Q: The site centers on a methionine, exposed on a strand of the target with a tyrosine two residues along. The target is an ImmA/IrrE family metallo-endopeptidase from Listeria, and the design is a 72-residue minibinder.

Target: MYNLDEMVARIYKELEIEAGKIYMHTICAKLNIILRVCEEESSHMVYRGTYYIIVDSRNSPQAQTFDFAHELAHFLLHDGNQRKSSRVYIEYQERQANNFAERFLVPMFLLRQLELPNDRADAAYLVEKTFKVDAELAKKRLALYERQLYEEYKNRYAW

Starting binder: MDLFDTLVDLLKEIRKSFAEYRKENAELAARIDIDEIFDYFMAENLAALFEKFDLPDPVSEFTVNLGLSRKQ

The predicted pose of the binder on its target:
């Protein structure tokens, strides 16, 4: 009944998260998740009802934050649901986790609040610096936002 | 060594043993996706791994997602 953008906005409010300030240990403490940032590939484990997240410290800060958001998605979206073992379902869950991570790091409701410059390169740079994400994610989020604005315009002014 | 340290060491051993399992089962590994063969590996080996690390109970209360299909 709700989409990922609405879920992200609620999480930001409840956990008091600000743009570009993804403090992983603080978020985990509030959610009763046990976090380790260490030289192991990013993953999650559940043992005896406790959720553990590993974030690979060898990666860039932006990649670590993305990995964290990806593993957090599994806690929020998949931990309460029966996971099927089919290849198609696993691929769906991974796409959903990536979609969540992108929206969690660059939320639509905060993008709408930015005064974006007309120049596309300047706009992408502003998104990159505001949300502390890599240039590729910033460009992707900006492009999706622009597409959504165009679709909203078309629907309002069908002529 | 605390529980989380033990779980991280278990994770390291799972990754290593799964890599060996895939080499030993190369024909199967070529025919099915990596998450499916990982499920076979875990079903066959997790109890022995728990014993190796003196983890007290029960393997049925443990799940792990290594992100294998995500890439790397």
């Amino acid at each position: 009944m709700y989409n990922l953008d609405e879920m992200v906005a609620r999480i930001y409010k409840e956990l008091e998260i600000e743009a570009g300030k993804i403090y992983m240990h603080t978020i985990c403490a509030k959610l009763n998740i046990i976090l380790r940032v260490c030289e192991e590939e990013s993953s999650h484990m559940v043992y005896r009802g406790t959720y553990y997240i590993i974030v690979d410290s060898r990666n860039s800060p932006q990649a670590q934050t993305f990995d964290f958001a990806h593993e957090l998605a599994h806690f929020l979206l998949h931990d309460g649901n029966q996971r099927k073992s089919s290849r198609v379902y696993i691929e769906y869950q991974e796409r959903q986790a990536n979609n969540f991570a992108e929206r969690f790091l660059v939320p639509m409701f905060l993008l709408r609040q930015l005064e974006l410059p007309n120049d596309r390169a300047d706009a992408a740079y502003l998104v990159e610096k505001t949300f502390k994400v890599d240039a590729e994610l910033a460009k992707k989020r900006l492009a999706l936002y622009e597409r959504q604005l165009y679709e909203e315009y078309k629907n309002r002014y069908a002529w | 060594m605390d529980l989380f340290d033990t779980l991280v060491d278990l994770l390291k051993e799972i990754r290593k043993s799964f890599a060996e399992y895939r080499k030993e089962n190369a024909e199967l590994a070529a025919r099915i996706d990596i998450d499916e063969i990982f499920d076979y590996f875990m079903a066959e080996n997790l109890a022995a791994l728990f014993e190796k690390f003196d983890l007290p109970d029960p393997v049925s209360e443990f799940t792990v997602n290594l992100g294998l299909s995500r890439k790397q």

How do they meet?

A: The binder's first helix lies against target Met45, Tyr47 and Tyr52, while its short strand pairs with the backbone from target His44 to Arg48. The structures are computed and each outcome is a prediction from a modeled interface, so nothing here is measured. Each step mutates the best binder so far, the incumbent, and is compared with it.

Q: What comes of phenylalanine 62 to leucine with valine 64 to isoleucine?

A: Both sit on the binder's strand against target Met45, and Phe62 also meets target Tyr47. The pair ranks lower, with no reliable placement on the target. Side-chain shape may matter here, since both replacements are still hydrophobic.

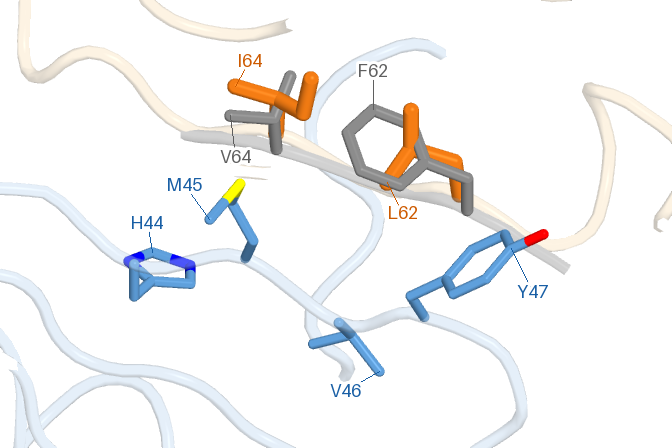
Phenylalanine 62 to leucine and valine 64 to isoleucine near target Met45 and Tyr47, with old side chains gray, new ones orange and target residues blue. Only one of the repeated predictions is pictured each time, with dashes for its possible hydrogen bonds; the text counts only contacts that most of the models share.

Q: And aspartate 33 to tyrosine?

A: Asp33, in a binder loop, forms a salt bridge with target Arg87. The variant ranks about level and is not kept. Tyrosine still rests against the arginine, so packing may substitute for the charge pair.

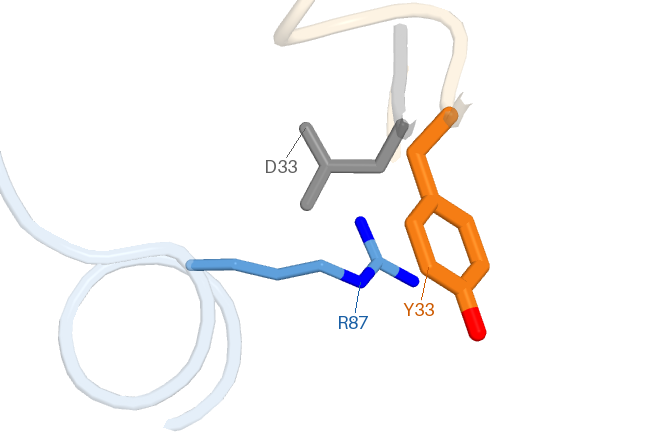
Aspartate 33 to tyrosine beside target Arg87.

Q: What about arginine 15 to aspartate with serine 69 to aspartate?

A: Arg15, on the first helix, pairs with target Glu41 and hydrogen-bonds to its backbone. Loop residue Ser69 grazes target Ile90 and Glu94. This step is inferior by the score, and its binding geometry is uncertain. Both new carboxylates would lie near target glutamates, making repulsion plausible.

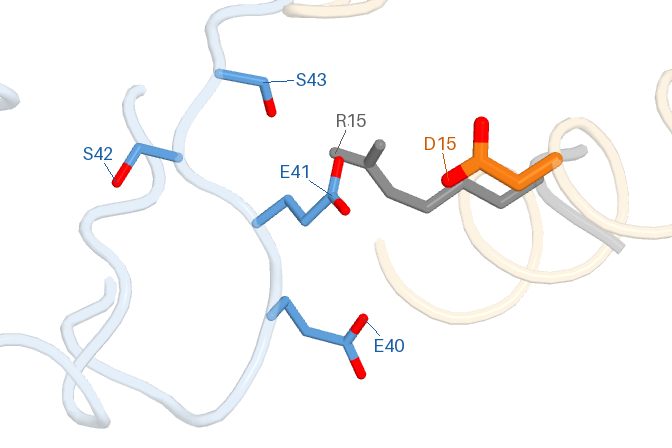
Arginine 15 to aspartate near target Glu40 and Glu41.

Q: How does glutamate 61 to valine fare with valine 64 to serine?

A: Glu61, just before the binder's strand, holds target Arg48 through a salt bridge and a backbone hydrogen bond, while Val64 touches target Met45. The variant ranks far lower and finds no dependable pose. Losing the charge pair, the hydrophobic cover or both could be responsible.

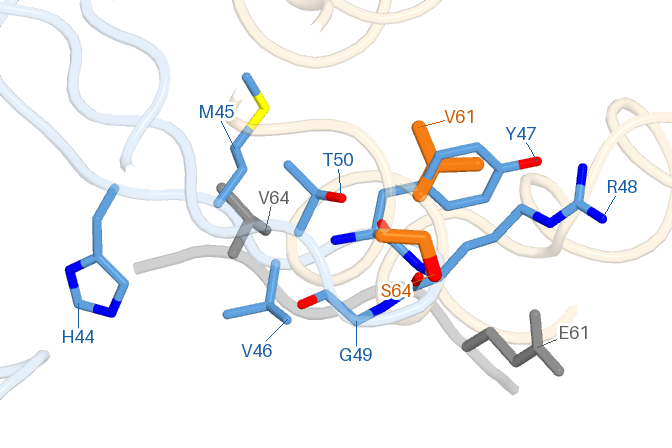
Glutamate 61 to valine and valine 64 to serine, overlaid on the earlier pose near target Met45 and Arg48.

Q: What does phenylalanine 62 to valine do alone?

A: It removes the ring lying across target Met45 and Tyr47. The result is inferior by the score, with no trustworthy contacts to read. This isolates position 62, where valine is probably too short to span both residues.

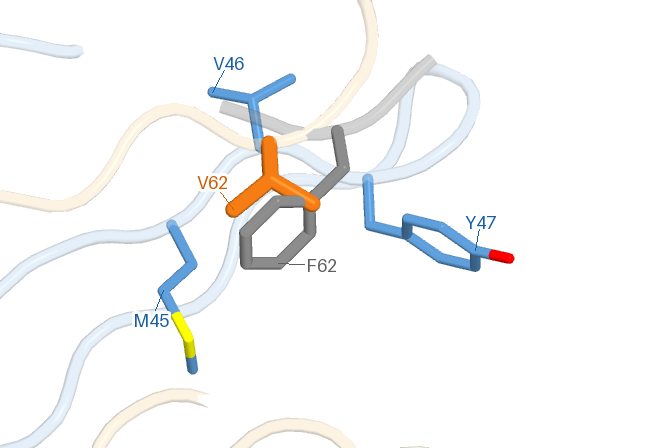
Phenylalanine 62 to valine beside target Met45 and Tyr47.

Q: And aspartate 5 to asparagine with asparagine 65 to serine?

A: Asp5, on the first helix, forms a salt bridge with target Arg36, and strand residue Asn65 pairs with target His44. The ranking is essentially unchanged, so the incumbent stays. Asn5 hydrogen-bonds to the arginine and Ser65 keeps the backbone pairing, which may explain the tolerance, although binder Glu61 loses its salt bridge.

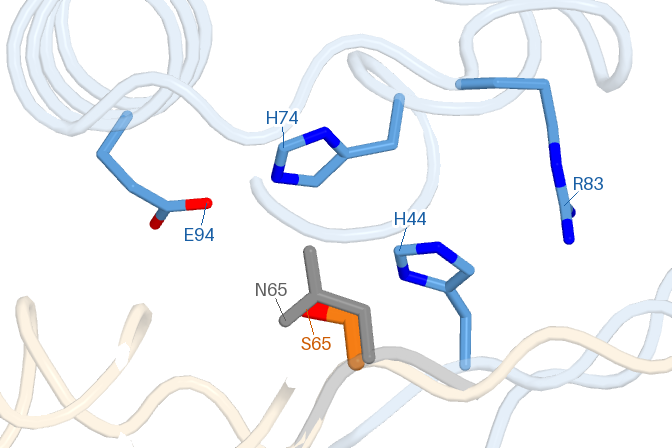
Asparagine 65 to serine near target His44 and Arg83.

Q: What follows from arginine 15 to methionine with aspartate 35 to tyrosine?

A: Arg15 holds target Glu41, and Asp35, on the third helix, touches target Ile90. This roughly ties with the incumbent and is set aside. Met15 has no lasting contact, while Tyr35 meets target Arg87 and Ile90. Binder Phe4 and Leu11 reach target Met45, and binder Asp39 pairs with target Arg83, but the binder's Asp33 salt bridge and Asn65 pairing disappear. Gains and losses may cancel.

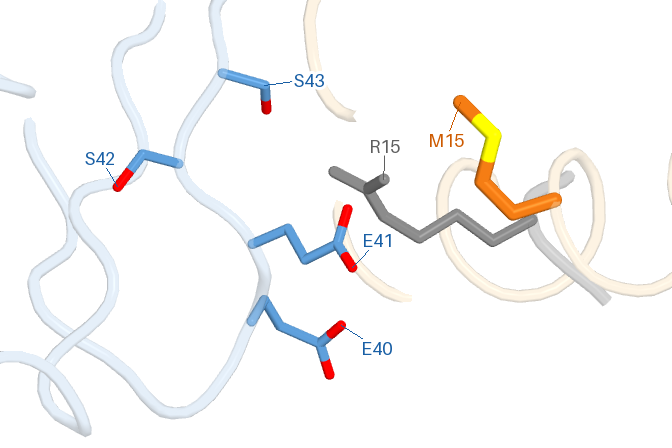
Arginine 15 to methionine near target Glu40 and Glu41.

Q: How about aspartate 57 to threonine?

A: This binder loop residue only brushes target Tyr47. The variant is comparable by the score and is not adopted. Threonine makes no persistent contact, so little seems to be gained or lost.

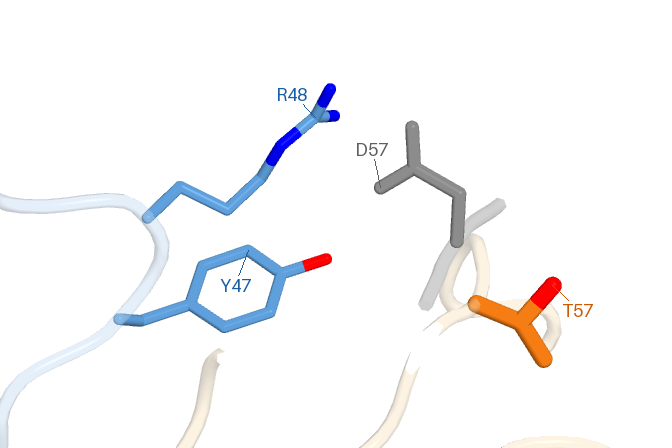
Aspartate 57 to threonine near target Tyr47 and Arg48.

Q: What of valine 8 to tryptophan with asparagine 65 to glutamine?

A: Val8, on the first helix, lightly touches target Arg36, Glu40 and Ile54, while Asn65 lies along target His44. The pair is far inferior by the score and cannot be placed with confidence. Tryptophan may crowd the helix off the surface, though glutamine's share is unknown.

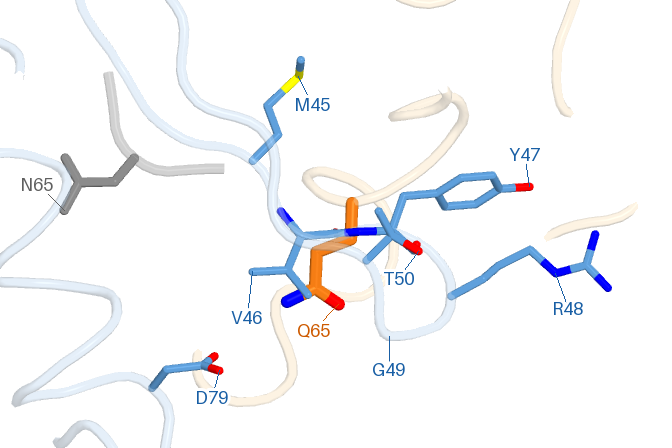
Asparagine 65 to glutamine, overlaid on the earlier pose, with target Met45, Val46 and Tyr47.

Q: And phenylalanine 4 to methionine?

A: Phe4, early in the first helix, rests on target Ile34, Leu35, Arg36 and Tyr52. The variant ranks far higher and becomes the incumbent. Methionine keeps those partners except Leu35, so the contacts alone do not explain the gain. A flexible hydrophobic chain may settle here more easily than a rigid ring.

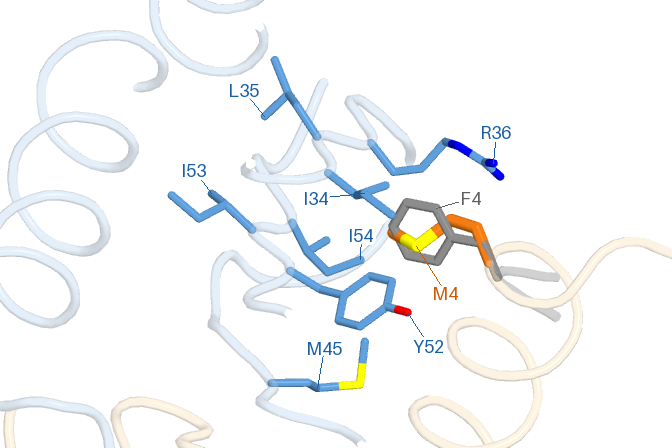
Phenylalanine 4 to methionine among target Ile34, Arg36 and Tyr52.

Q: What happens with aspartate 33 to leucine and arginine 70 to lysine?

A: Asp33 pairs with target Arg87. Arg70, in the binder's tail, pairs with target Asp67 and leans on target His70. This step ranks far lower, leaving the pose unresolved. Since position 33 tolerates tyrosine, suspicion falls on losing arginine's broad charged group, but leucine could contribute.

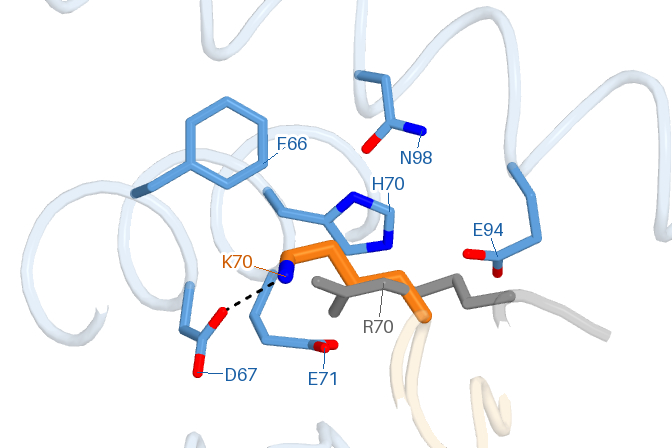
Arginine 70 to lysine near target Asp67, His70 and Glu71.

Q: And methionine 4 to histidine with asparagine 65 to glutamate?

A: Met4 touches target Ile34, Arg36 and Tyr52, while Asn65 pairs with target His44 and now hydrogen-bonds to target Gln82. The variant is inferior by the score. His4 hydrogen-bonds to the tyrosine but leaves the arginine. Glu65 keeps the backbone pairing and gains a salt bridge to target Arg83, yet sits near target Glu94. Binder Leu7 also loses target Met45. Repulsion and poorer hydrophobic packing may outweigh the new polar contacts.

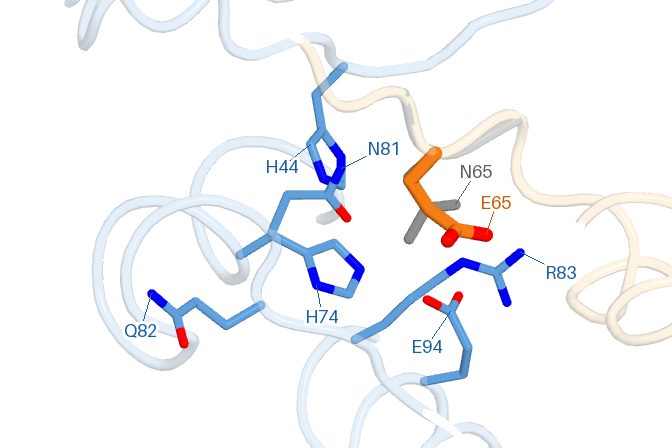
Asparagine 65 to glutamate among target His44, Arg83 and Glu94.

Q: Where does methionine 4 to tyrosine with valine 64 to leucine land?

A: Met4 occupies the patch by target Ile34 and Tyr52, and Val64 covers target Met45. It ranks far lower, without a convincing pose. Both replacements are larger, so crowding at either site is possible.

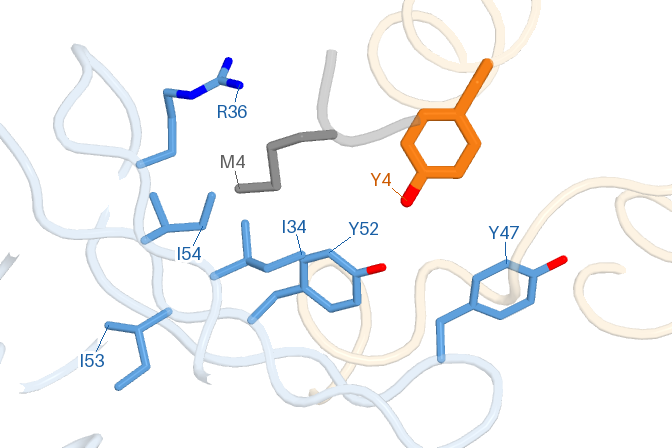
Methionine 4 to tyrosine, overlaid on the earlier pose near target Ile34, Arg36 and Tyr52.

Q: What about aspartate 2 to glycine with leucine 11 to valine?

A: Asp2, ahead of the first helix, skims target Arg36, and Leu11, within that helix, meets target Glu40 and Ile54. The pair is superior by the score and is carried forward. Gly2 has no stable contact, while Val11 keeps both partners and adds target Met45. Binder Val8, Lys12 and Asp57 gain contacts with target Ile54, Glu40 and Tyr47, respectively, though binder Pro56 loses its hydrogen bond to that tyrosine. The smaller valine may let the helix sit closer, but neither mutation is tested alone.

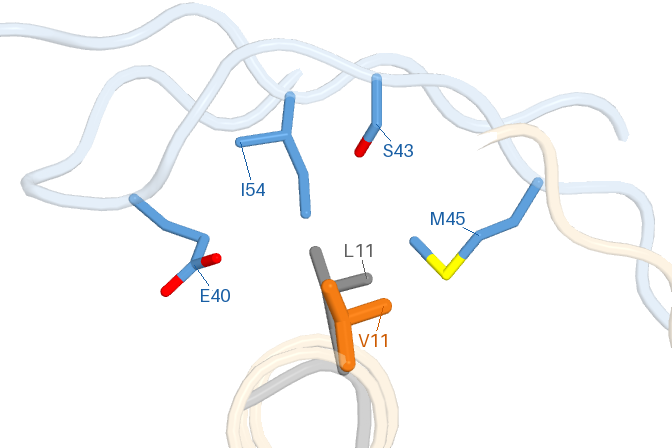
Leucine 11 to valine among target Glu40, Met45 and Ile54.

Q: And glycine 2 to serine with aspartate 57 to glycine?

A: Gly2 has no regular partner, whereas Asp57 now hydrogen-bonds to target Tyr47 and forms a salt bridge with target Arg48. This variant ranks higher and takes over as incumbent. Ser2 just reaches target Arg36, and Gly57 only grazes Arg48. However, binder Leu55 now lies against target Tyr47, binder Pro56 regains its backbone hydrogen bond there, and binder Val8 meets target Cys38. Glycine may free the loop to fit around the tyrosine, although serine could also help.

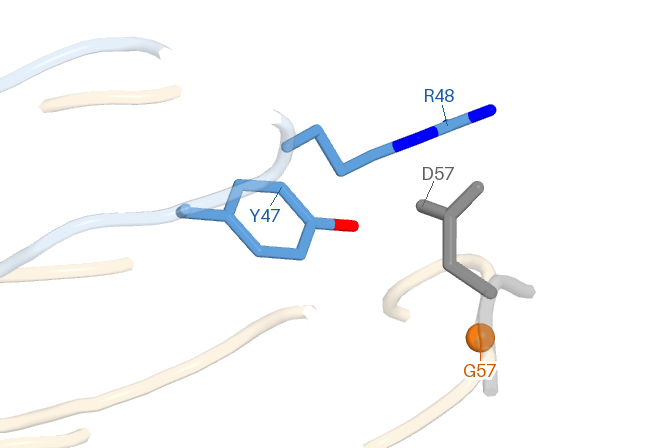
Aspartate 57 to glycine beside target Tyr47 and Arg48.

Q: How does leucine 3 to phenylalanine fare with phenylalanine 50 to tyrosine?

A: From the binder's first and third helices, both press against target Tyr47. By the score this is far inferior, and no clear pose emerges. Added bulk or a buried hydroxyl might disturb the packing around that ring.

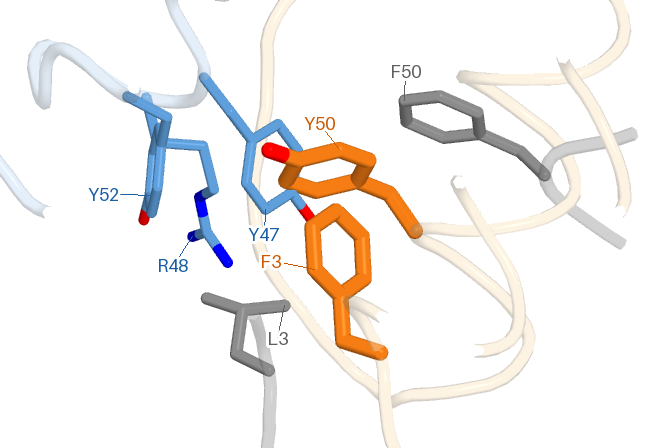
Leucine 3 to phenylalanine and phenylalanine 50 to tyrosine, overlaid on the earlier pose near target Tyr47 and Tyr52.

Q: What of glycine 57 to glutamine with valine 64 to threonine?

A: Gly57 lies at the edge of target Arg48, and Val64 rests on target Met45. The step ranks far lower, with its placement in doubt. Threonine puts a hydroxyl into a hydrophobic contact and glutamine may restrict the loop, so either could be costly.

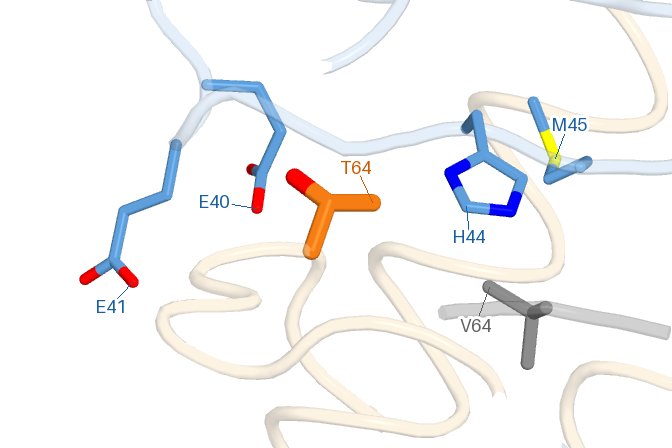
Valine 64 to threonine, overlaid on the earlier pose near target His44 and Met45.

Q: And aspartate 5 to tyrosine with lysine 71 to glutamate?

A: Asp5 forms a salt bridge with target Arg36, as does tail residue Lys71 with target Glu41. The variant is far inferior by the score. Tyr5 still touches and hydrogen-bonds to the arginine, but Glu71 faces a like charge. Because position 5 accepts asparagine in an earlier step, the charge reversal seems the likelier cause, though it is not isolated.

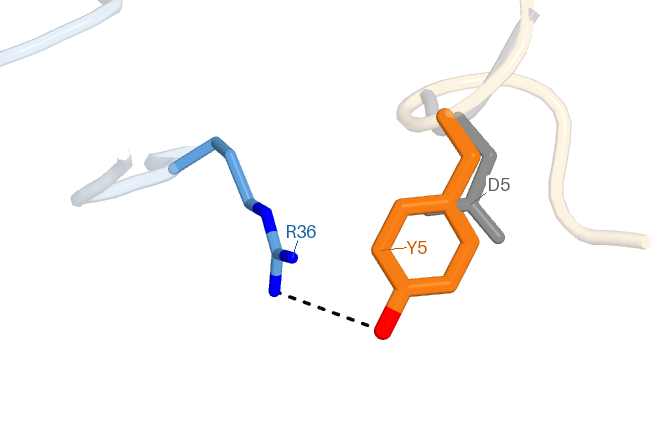
Aspartate 5 to tyrosine beside target Arg36.

Q: Which design is best overall?

A: It is the incumbent carrying aspartate 2 to serine, phenylalanine 4 to methionine, leucine 11 to valine and aspartate 57 to glycine. It ranks far higher than the start, and its interface is predicted with confidence.

Final binder: MSLMDTLVDLVKEIRKSFAEYRKENAELAARIDIDEIFDYFMAENLAALFEKFDLPGPVSEFTVNLGLSRKQ

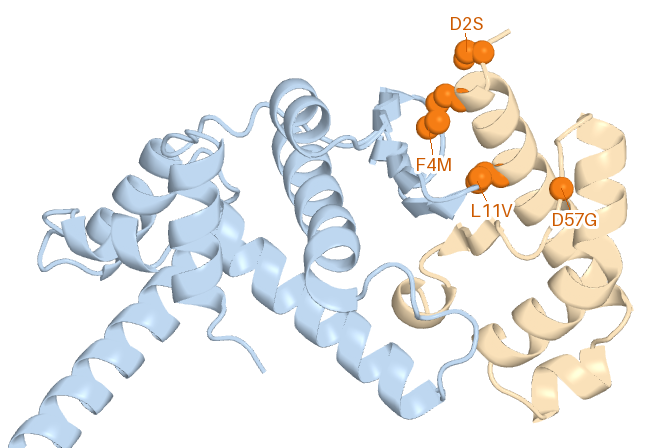
The whole final complex, with the target pale blue, the binder pale orange and side chains that differ from the start as orange spheres.

Q: What does this target want from a binder?

A: The predictions favor closely fitted hydrophobic side chains over the target's strands. The clearest case is methionine at binder position 4, against target Ile34 and Tyr52. Small valines at 8 and 11 continue that helix face, while binder Leu3, Leu7, Phe50 and Leu55 surround target Tyr47, perhaps helped by glycine at 57. Along the binder's strand, they favor backbone pairing, phenylalanine at 62 and valine at 64 over target Met45. Every variant at 64 ranks lower, although each carries a second mutation.

Around the rim, the favored design matches charges, with binder Arg15, Arg70 and Lys71 facing target carboxylates and binder Asp5, Asp33 and Glu61 facing target arginines. Several of those salt bridges appear dispensable. The things to avoid, inferred mostly from paired mutations, are acidic residues beside target Glu41 or Glu94, extra bulk on the first helix's contact face, rings at binder position 4, smaller side chains at 62 and polar ones at 64.